# Tuning a nanobody against a PIN domain protein

The starting design was a 123-residue nanobody modelled against a PIN domain-containing protein, with CDR2 and CDR3 lying across a patch of helices and loops.

Target sequence: MNSLLLDTHAWAWSLTDDKRLSAKAIALIEKAETILVSPISLFEIGQKVRLGKWPEMEPFVGRLAELLQEQGAIAAALTPEVCLAAAKMDWAHRDPFDRLLAATAMQNGMPIISADSIFDELVGNQLWIARFW

Starting nanobody: QVQLVESGGGLVQAGGSLRLSCAASGRSISDYVVGWFRQAPGKERESVAAINRIRGLTHYADSVKGRFTISRDNSKNTVYLQMNSLKPEDTAVYYCAAAETLRDFTSTDWDYWGQGTQVTVSS

Computed backbone of the complex, before any changes:
Amino acid sequence: MNSLLLDTHAWAWSLTDDKRLSAKAIALIEKAETILVSPISLFEIGQKVRLGKWPEMEPFVGRLAELLQEQGAIAAALTPEVCLAAAKMDWAHRDPFDRLLAATAMQNGMPIISADSIFDELVGNQLWIARFW
Amino acid sequence: QVQLVESGGGLVQAGGSLRLSCAASGRSISDYVVGWFRQAPGKERESVAAINRIRGLTHYADSVKGRFTISRDNSKNTVYLQMNSLKPEDTAVYYCAAAETLRDFTSTDWDYWGQGTQVTVSS
């Protein structure tokens, strides 16, 4: 299986060759046949830039959809089913972005590339594959 | 430290094509974001195109989109700029530059620079 979902920060860091992207994450991204990115990650970056919480992404925010396409990534479907699964998921973590990303990964049967170990709380859920970093 | 040498510049008629080369030495070009910049007489240096190391993501100035293509050949340790449909306003000295991270495509804040190669487009 060579398909990966990138979380918002991992994707953003892949667009800028940011040093915070781990060596393992880089290797997996380079080897992957398919990279998925959720539309919610574009929203999260855009919102954080607008709010002044992610200034280093300001030069890129207007081009995010173009950059996704040029990187060879695929926009994951943000379906009603994914949204409802995220809302109902038995997971104490409240962040709606993370919940939508987790539901997307589960729905597509693929691991997530993320530095955030909070996703490891999902180990044991039958639909959860893995987090790599 | 990486050293960069541009080549392929010259005189060309409007509508013509040129391919610039940025040959790297000392380090692998695959470790860097590589960009092309240009500076016309009396103007500030401006970004033209860039290519990231992760999956070869490309960036272009609006003025060159659809006409210029940046590419990388790691086996030759070289980045190229294919310039098609050249216009007199493309006349400039073209510089290759490299950085470990791309912070702002439009910024000239890059770590390593070549010496430049002249491109002149006649009408």
């Amino acid at each position: 299986m060579n398909s990966l979902l990138l979380d918002t920060h991992a994707w953003a860091w892949s667009l800028t060759d940011d040093k915070r992207l781990s060596a393992k994450a880089i290797a997996l991204i380079e080897k992957a046949e398919t990279i998925l990115v959720s539309p919610i990650s574009l929203f999260e970056i855009g919102q954080k830039v607008r709010l002044g919480k992610w200034p280093e992404m300001e030069p890129f925010v207007g081009r995010l959809a173009e950059l996704l396409q040029e990187q060879g990534a695929i926009a994951a479907a943000l379906t009603p089913e994914v949204c409802l699964a995220a809302a109902k998921m038995d997971w104490a973590h409240r962040d709606p972005f993370d919940r939508l990303l987790a539901a997307t990964a589960m729905q597509n049967g693929m691991p997530i590339i993320s530095a955030d170990s909070i996703f490891d709380e999902l180990v044991g859920n039958q639909l959860w594959i893995a987090r790599f970093w | 430290q990486v050293q960069l040498v541009e080549s392929g510049g010259g005189l060309v008629q409007a509508g013509g094509s040129l391919r610039l080369s940025c040959a790297a030495s000392g380090r692998s070009i695959s470790d860097y974001v590589v960009g092309w910049f240009r500076q016309a007489p009396g103007k500030e240096r401006e970004s033209v195109a860039a290519i990231n190391r992760i999956r070869g993501l490309t960036h272009y100035a609006d003025s060159v989109k659809g006409r210029f293509t940046i590419s990388r050949d790691n086996s030759k340790n070289t980045v190229y700029l294919q310039m098609n449909s050249l216009k007199p306003e493309d006349t400039a000295v073209y510089y290759c530059a490299a950085a470990e991270t791309l912070r702002d495509f439009t910024s000239t804040d890059w770590d390593y620079w070549g010496q430049g190669t002249q491109v002149t487009v006649s009408s």

The binder's Val33, Asn52, Arg53 and Ile54 gathered around target Asp17. Further along CDR2, Arg55 reached the target backbone and Leu57 rested against target Leu15 and Leu67, while binder His59 and Leu102 both met target Phe60. Numbering is sequential along each chain and follows no antibody scheme.

All structures and effects on binding were computed, not measured. Each variant was compared with the best design so far, called the parent sequence.

## 1. L57Q

In terms of predicted binding, L57Q made the nanobody far inferior to the parent sequence. Leu57 in CDR2 had nestled among target Leu15, Leu67, Glu70 and Gln71. The variant could not be placed reliably, but a polar amide probably suited those two leucines poorly.

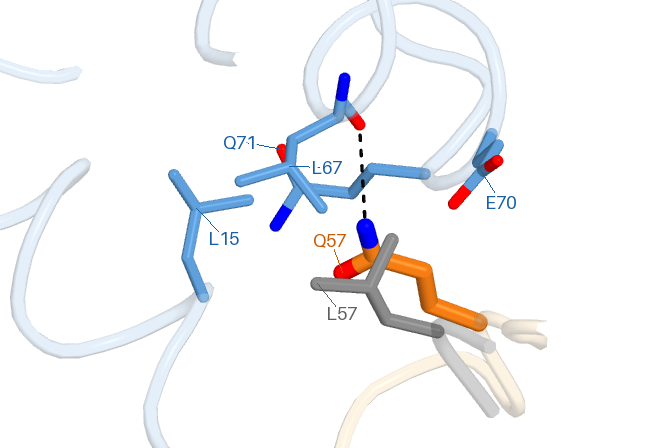
L57Q beside target Leu15, Leu67, Glu70 and Gln71, with the old side chain gray, the new one orange and target residues blue. Only one of the repeated predictions is pictured each time, with dashes for its possible hydrogen bonds; some don't hold up in repeat predictions, and the text doesn't count them.

## 2. L102A

L102A came out as a predicted regression from the parent sequence. Leu102 in CDR3 had made a backbone-to-backbone hydrogen bond with target Thr16 and leaned on Phe60. No dependable pose emerged for alanine. Since it retains the backbone groups, the missing hydrophobic bulk is the likelier cause.

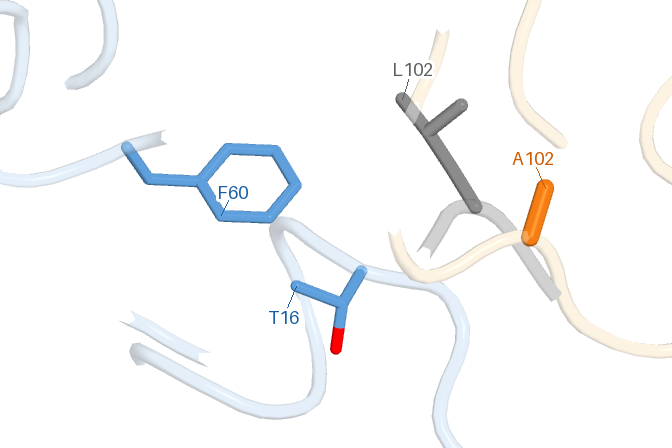
L102A with target Thr16 and Phe60.

## 3. V33K

With V33K applied, modelled binding was greatly reduced. Val33 in CDR1 had touched target Asp17, and the lysine variant found no convincing placement. A positive charge near aspartate looks attractive on paper, but there may have been no room for so long a side chain.

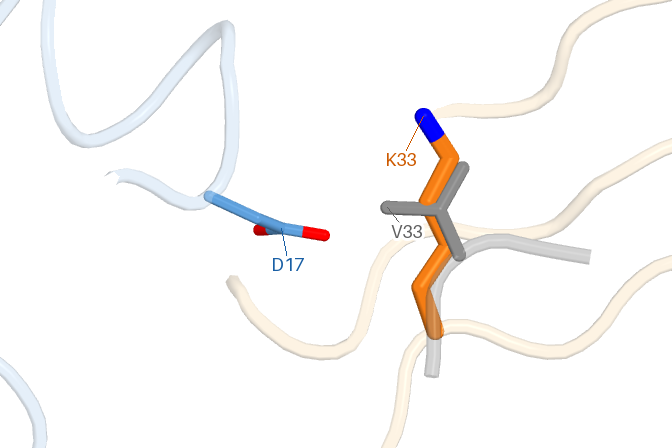
V33K with target Asp17.

## 4. L102G+D104G

Here's what L102G+D104G did: it lowered predicted affinity sharply. In CDR3, Leu102 had engaged target Thr16 and Phe60, and Asp104 had touched Pro59. The variant's pose was uncertain. Paired glycines remove both side chains and may have loosened the loop, though this variant alone cannot divide the blame.

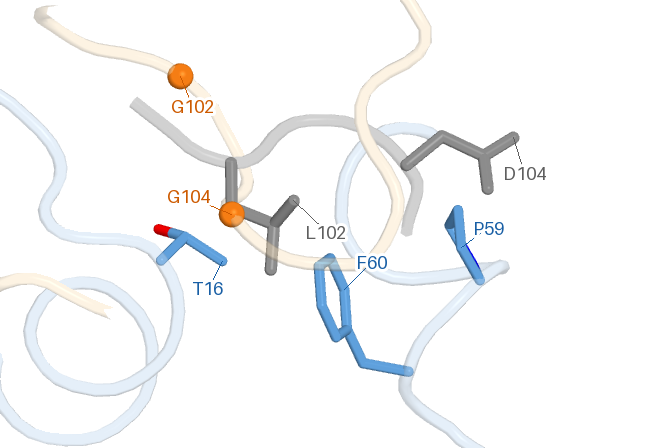
L102G+D104G laid onto the parent's pose, with target Thr16, Pro59 and Phe60.

## 5. I54F

In the model, I54F left the nanobody much worse at binding. Ile54 in CDR2 had fitted against target Ser14 and Asp17, with its backbone hydrogen-bonded to Asp17. Phenylalanine gave no trustworthy pose. Both residues are hydrophobic, which suggests a problem of size or shape.

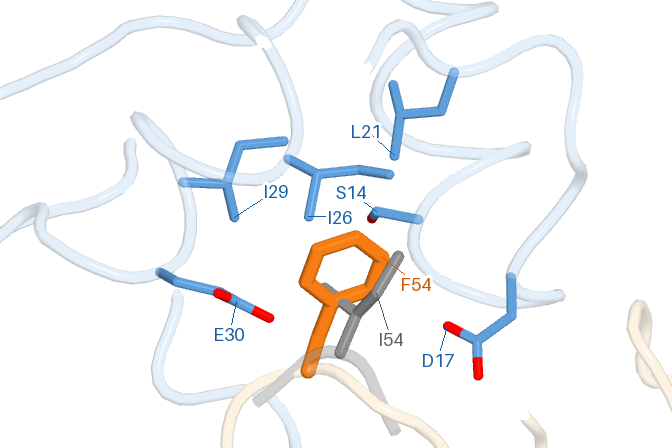
I54F among target Ser14, Asp17, Leu21, Ile26, Ile29 and Glu30.

## 6. R53Y

Computed affinity following R53Y turned out much higher. Like arginine, tyrosine at this CDR2 position lay against target Asp17 and bonded to it through the binder's backbone, but it added a hydrogen bond to Asp17's own backbone. Binder Asn52 also gained a bond to Asp17, Leu102 settled against target Thr16, and framework Lys65 no longer sat near the like-charged target Arg63.

A flat ring may have fitted this loop better than flexible arginine, despite giving up a complementary charge. R53Y was carried forward.

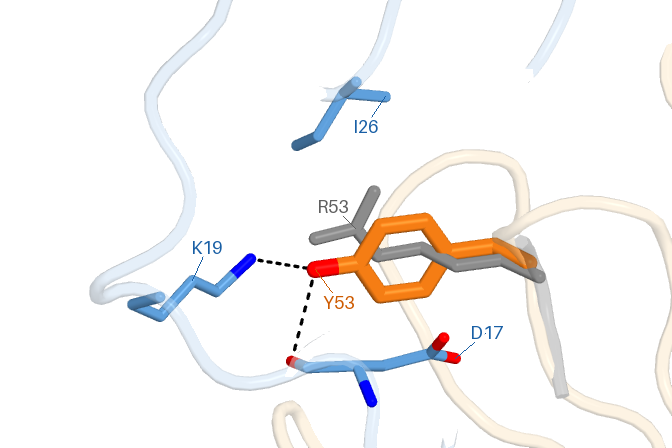
R53Y with target Asp17, Lys19 and Ile26.

## 7. T101E

For expected binding, T101E made the design far inferior to its new parent. Thr101 in CDR3 had touched target Thr16 and hydrogen-bonded to the Asp17 backbone. Glutamate instead contacted target Lys19 and bonded to its backbone, bringing a negative charge near Asp18.

CDR2 contacts shifted too, with gains at target Glu70 and Gln71 but loss of binder Asn52's bond to Asp17. In this parent, that disturbance may have mattered more than repulsion alone.

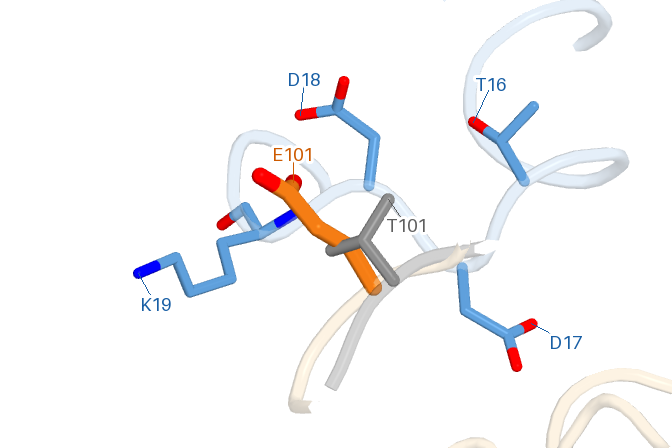
T101E with target Thr16, Asp17, Asp18 and Lys19.

## 8. T101V

T101V registered as a predicted step back from the parent sequence. Valine resembles threonine in shape and touched target Thr16 and Asp18, but the hydrogen bond to the Asp17 backbone disappeared, as did binder Glu100's contact with target Lys19. Losing a polar contact without a replacement plausibly explains the cost.

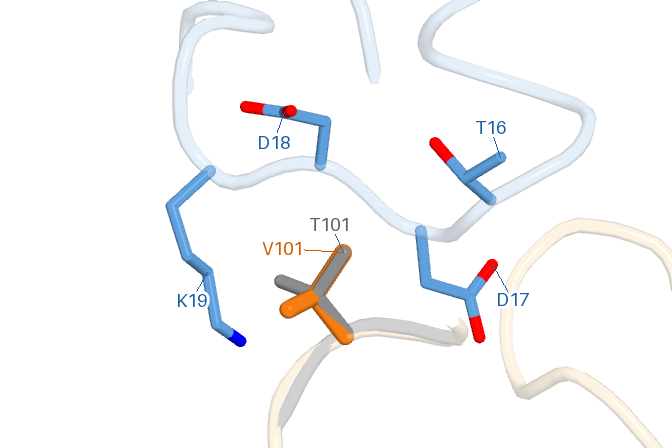
T101V with target Thr16, Asp17, Asp18 and Lys19.

## 9. V33S+Y53I

With V33S+Y53I in place, computed binding fell steeply. Ser33 traded valine's packing against target Asp17 for a hydrogen bond, while Ile53 stayed against Asp17 but lost tyrosine's bond to its backbone. Binder Ile54 also lost touch with target Ile26, and Thr101 and Leu102 no longer rested against target Thr16. The fit apparently loosened, though neither change was tested alone.

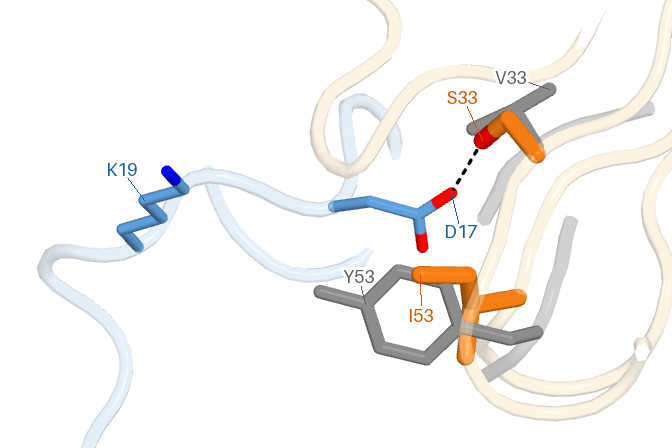
V33S+Y53I with target Asp17 and Lys19.

## 10. E100T

The effect of E100T was to lower predicted affinity. Both residues at this CDR3 position touched target Lys19, and binder Arg55 even gained contact with target Gln71, so the contacts don't explain the drop. Lost charge attraction is possible, since Glu100 had formed a salt bridge with Lys19 in the starting design.

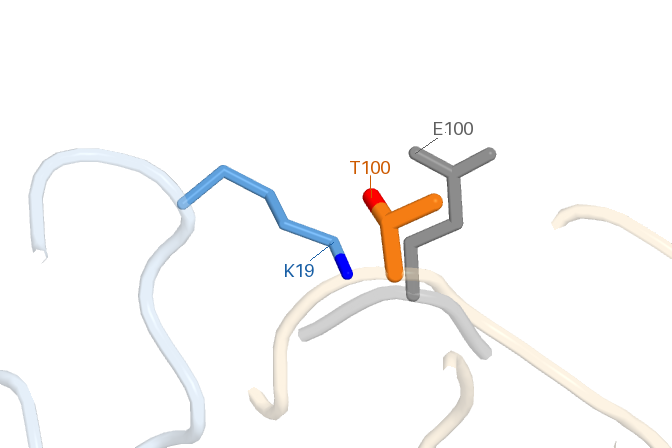
E100T with target Lys19.

## 11. L102G

As modelled, L102G left the nanobody far poorer at binding. Leucine had lain against target Thr16 and Phe60, and with glycine the complex could not be modelled reliably. Binder Asp104 was untouched this time, so the change at 102 was damaging by itself, probably through lost packing and added flexibility.

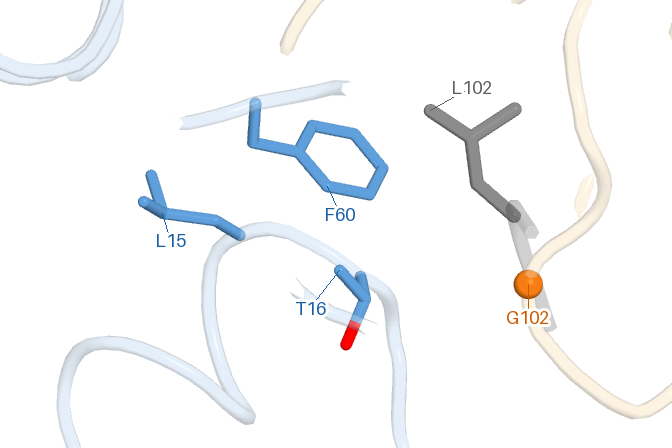
L102G with target Leu15, Thr16 and Phe60.

## 12. N52T+Y53F

Predicted affinity after N52T+Y53F came out higher. Both CDR2 residues stayed against target Asp17, although Thr52 gave up asparagine's hydrogen bonds to Asp17 and the Leu15 backbone, and Phe53 lost tyrosine's bond to the Asp17 backbone. Elsewhere, binder Arg55 shifted its packing from target Ile29 to Gln71, and the backbone of binder Thr58 bonded to target Arg63.

This suggests that the ring at 53 mattered more than its hydroxyl, but neither change can claim the gain alone. Both were carried forward.

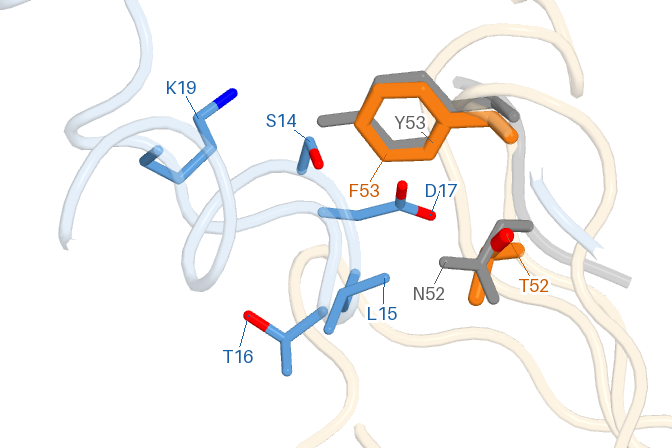
N52T+Y53F with target Ser14, Leu15, Thr16, Asp17 and Lys19.

## 13. T101E

In predicted binding, T101E left the updated design about on par with its parent. Threonine had touched target Asp18 and bonded to the Asp17 backbone, while glutamate again sat near Asp18 and bonded to the Lys19 backbone. Unlike in variant 7, no other contacts shifted, so the cost of this change seems to depend on the surrounding sequence. Thr101 was kept.

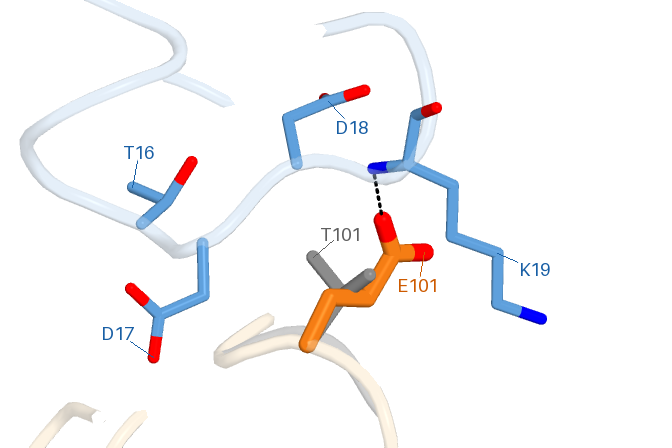
T101E in the updated parent, with target Thr16, Asp17, Asp18 and Lys19.

## 14. R55M

R55M was a large computed regression. Arg55 in CDR2 had hydrogen-bonded to the backbones of target Ile29, Ala32 and Gln71, and through its own backbone to Glu30. Methionine merely touched Ile29 and Gln71, and binder Ile54 lost contact with target Ser14. Methionine is long but has no side-chain donors for backbone carbonyls, which likely explains the loss.

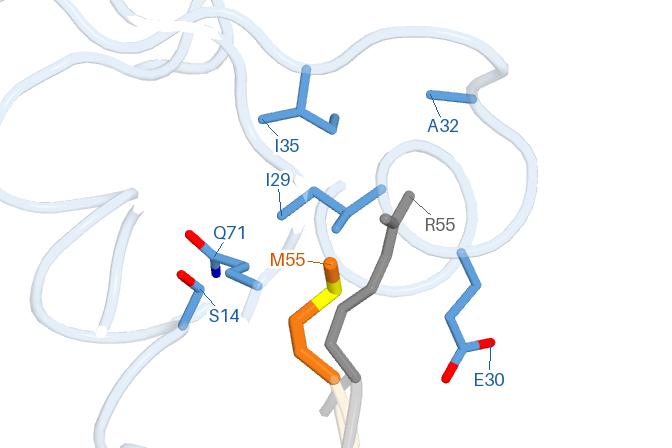
R55M with target Ser14, Ile29, Glu30, Ala32, Ile35 and Gln71.

## 15. T58N+L102Q

With T58N+L102Q applied, expected binding was severely weakened. Thr58 in CDR2 had hydrogen-bonded to target Arg63 and Glu70, while Leu102 had covered target Thr16 and Phe60. No reliable pose was found. A polar residue replacing leucine fits the earlier losses at 102, but T58N may also have contributed.

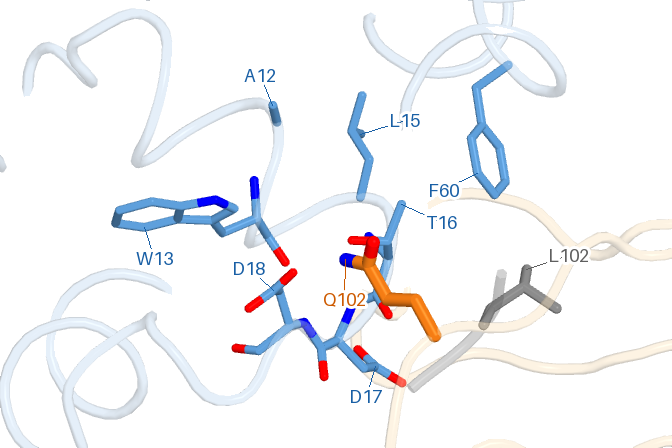
L102Q laid onto the parent's pose, with nearby target residues including Leu15, Thr16 and Phe60.

## 16. D104S

What D104S did was raise predicted affinity. Asp104 in CDR3 had touched target Pro59, whereas serine made no lasting contact. The gains appeared elsewhere, as binder His59 reached target Leu67 and binder Phe105 met target Phe60. A small neutral residue may have let these hydrophobic contacts form. D104S was carried forward.

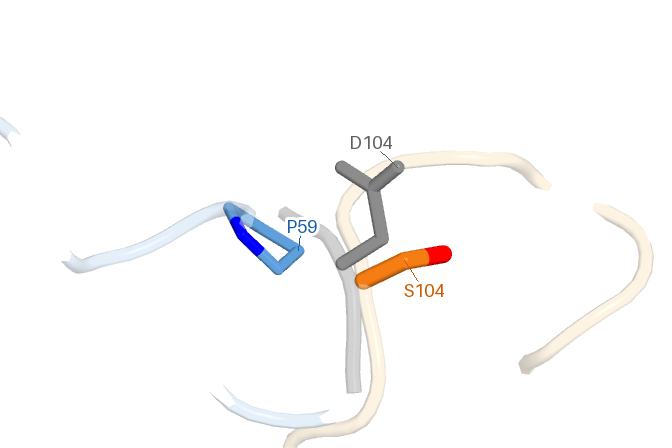
D104S with target Pro59.

## 17. H59N

In the model, H59N left the nanobody a much weaker binder. Asparagine kept this CDR2 position's hydrogen bond to target Arg63 but lost histidine's packing against Phe60 and Leu67. Neighboring Thr58 lost its bonds to target Arg63 and Glu70. Although binder Phe105 now reached Leu67, that apparently could not replace the histidine ring.

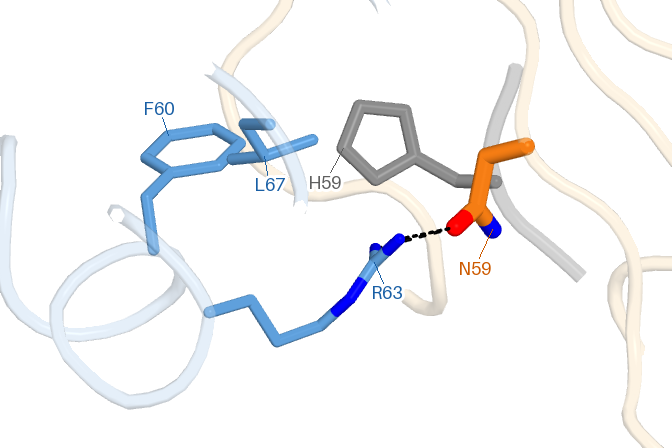
H59N with target Phe60, Arg63 and Leu67.

## What this target wants

The best design was N52T+R53F+D104S, predicted to bind far better than the start.

Final nanobody: QVQLVESGGGLVQAGGSLRLSCAASGRSISDYVVGWFRQAPGKERESVAAITFIRGLTHYADSVKGRFTISRDNSKNTVYLQMNSLKPEDTAVYYCAAAETLRSFTSTDWDYWGQGTQVTVSS

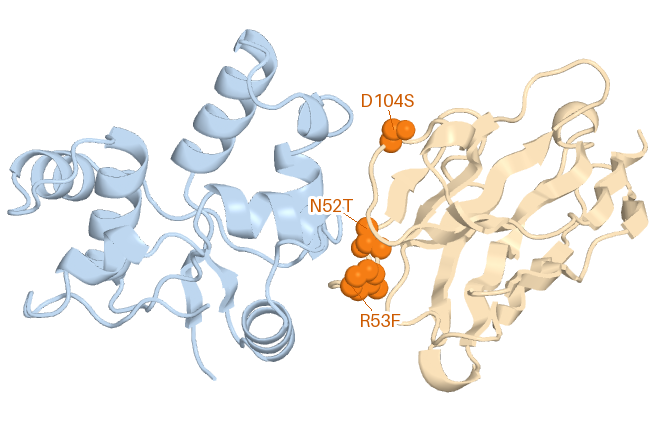
The final complex, with the target pale blue, the binder pale orange and side chains that differ from the start as orange spheres.

Around target Asp17, the predictions favored close, uncharged packing: valine at binder position 33, threonine at 52 paired with an aromatic ring at 53, and isoleucine at 54. Along the target's Leu15, Phe60 and Leu67 surface, they favored the binder's hydrophobic Leu57 and Leu102 and the ring of His59, joined by Phe105 once 104 was a small, neutral serine. The preferred polar residues were Arg55, donating hydrogen bonds to the target backbone, Glu100 beside target Lys19, and Thr101 against the Asp17 loop.

The predictions argued against lysine at 33, a bulky ring at 54, methionine at 55, amides at 57 or 59, and any trimming of Leu102. Glutamate at 101 was at best neutral. Overall, they tended to favor a snug fit over simply placing a positive charge beside Asp17.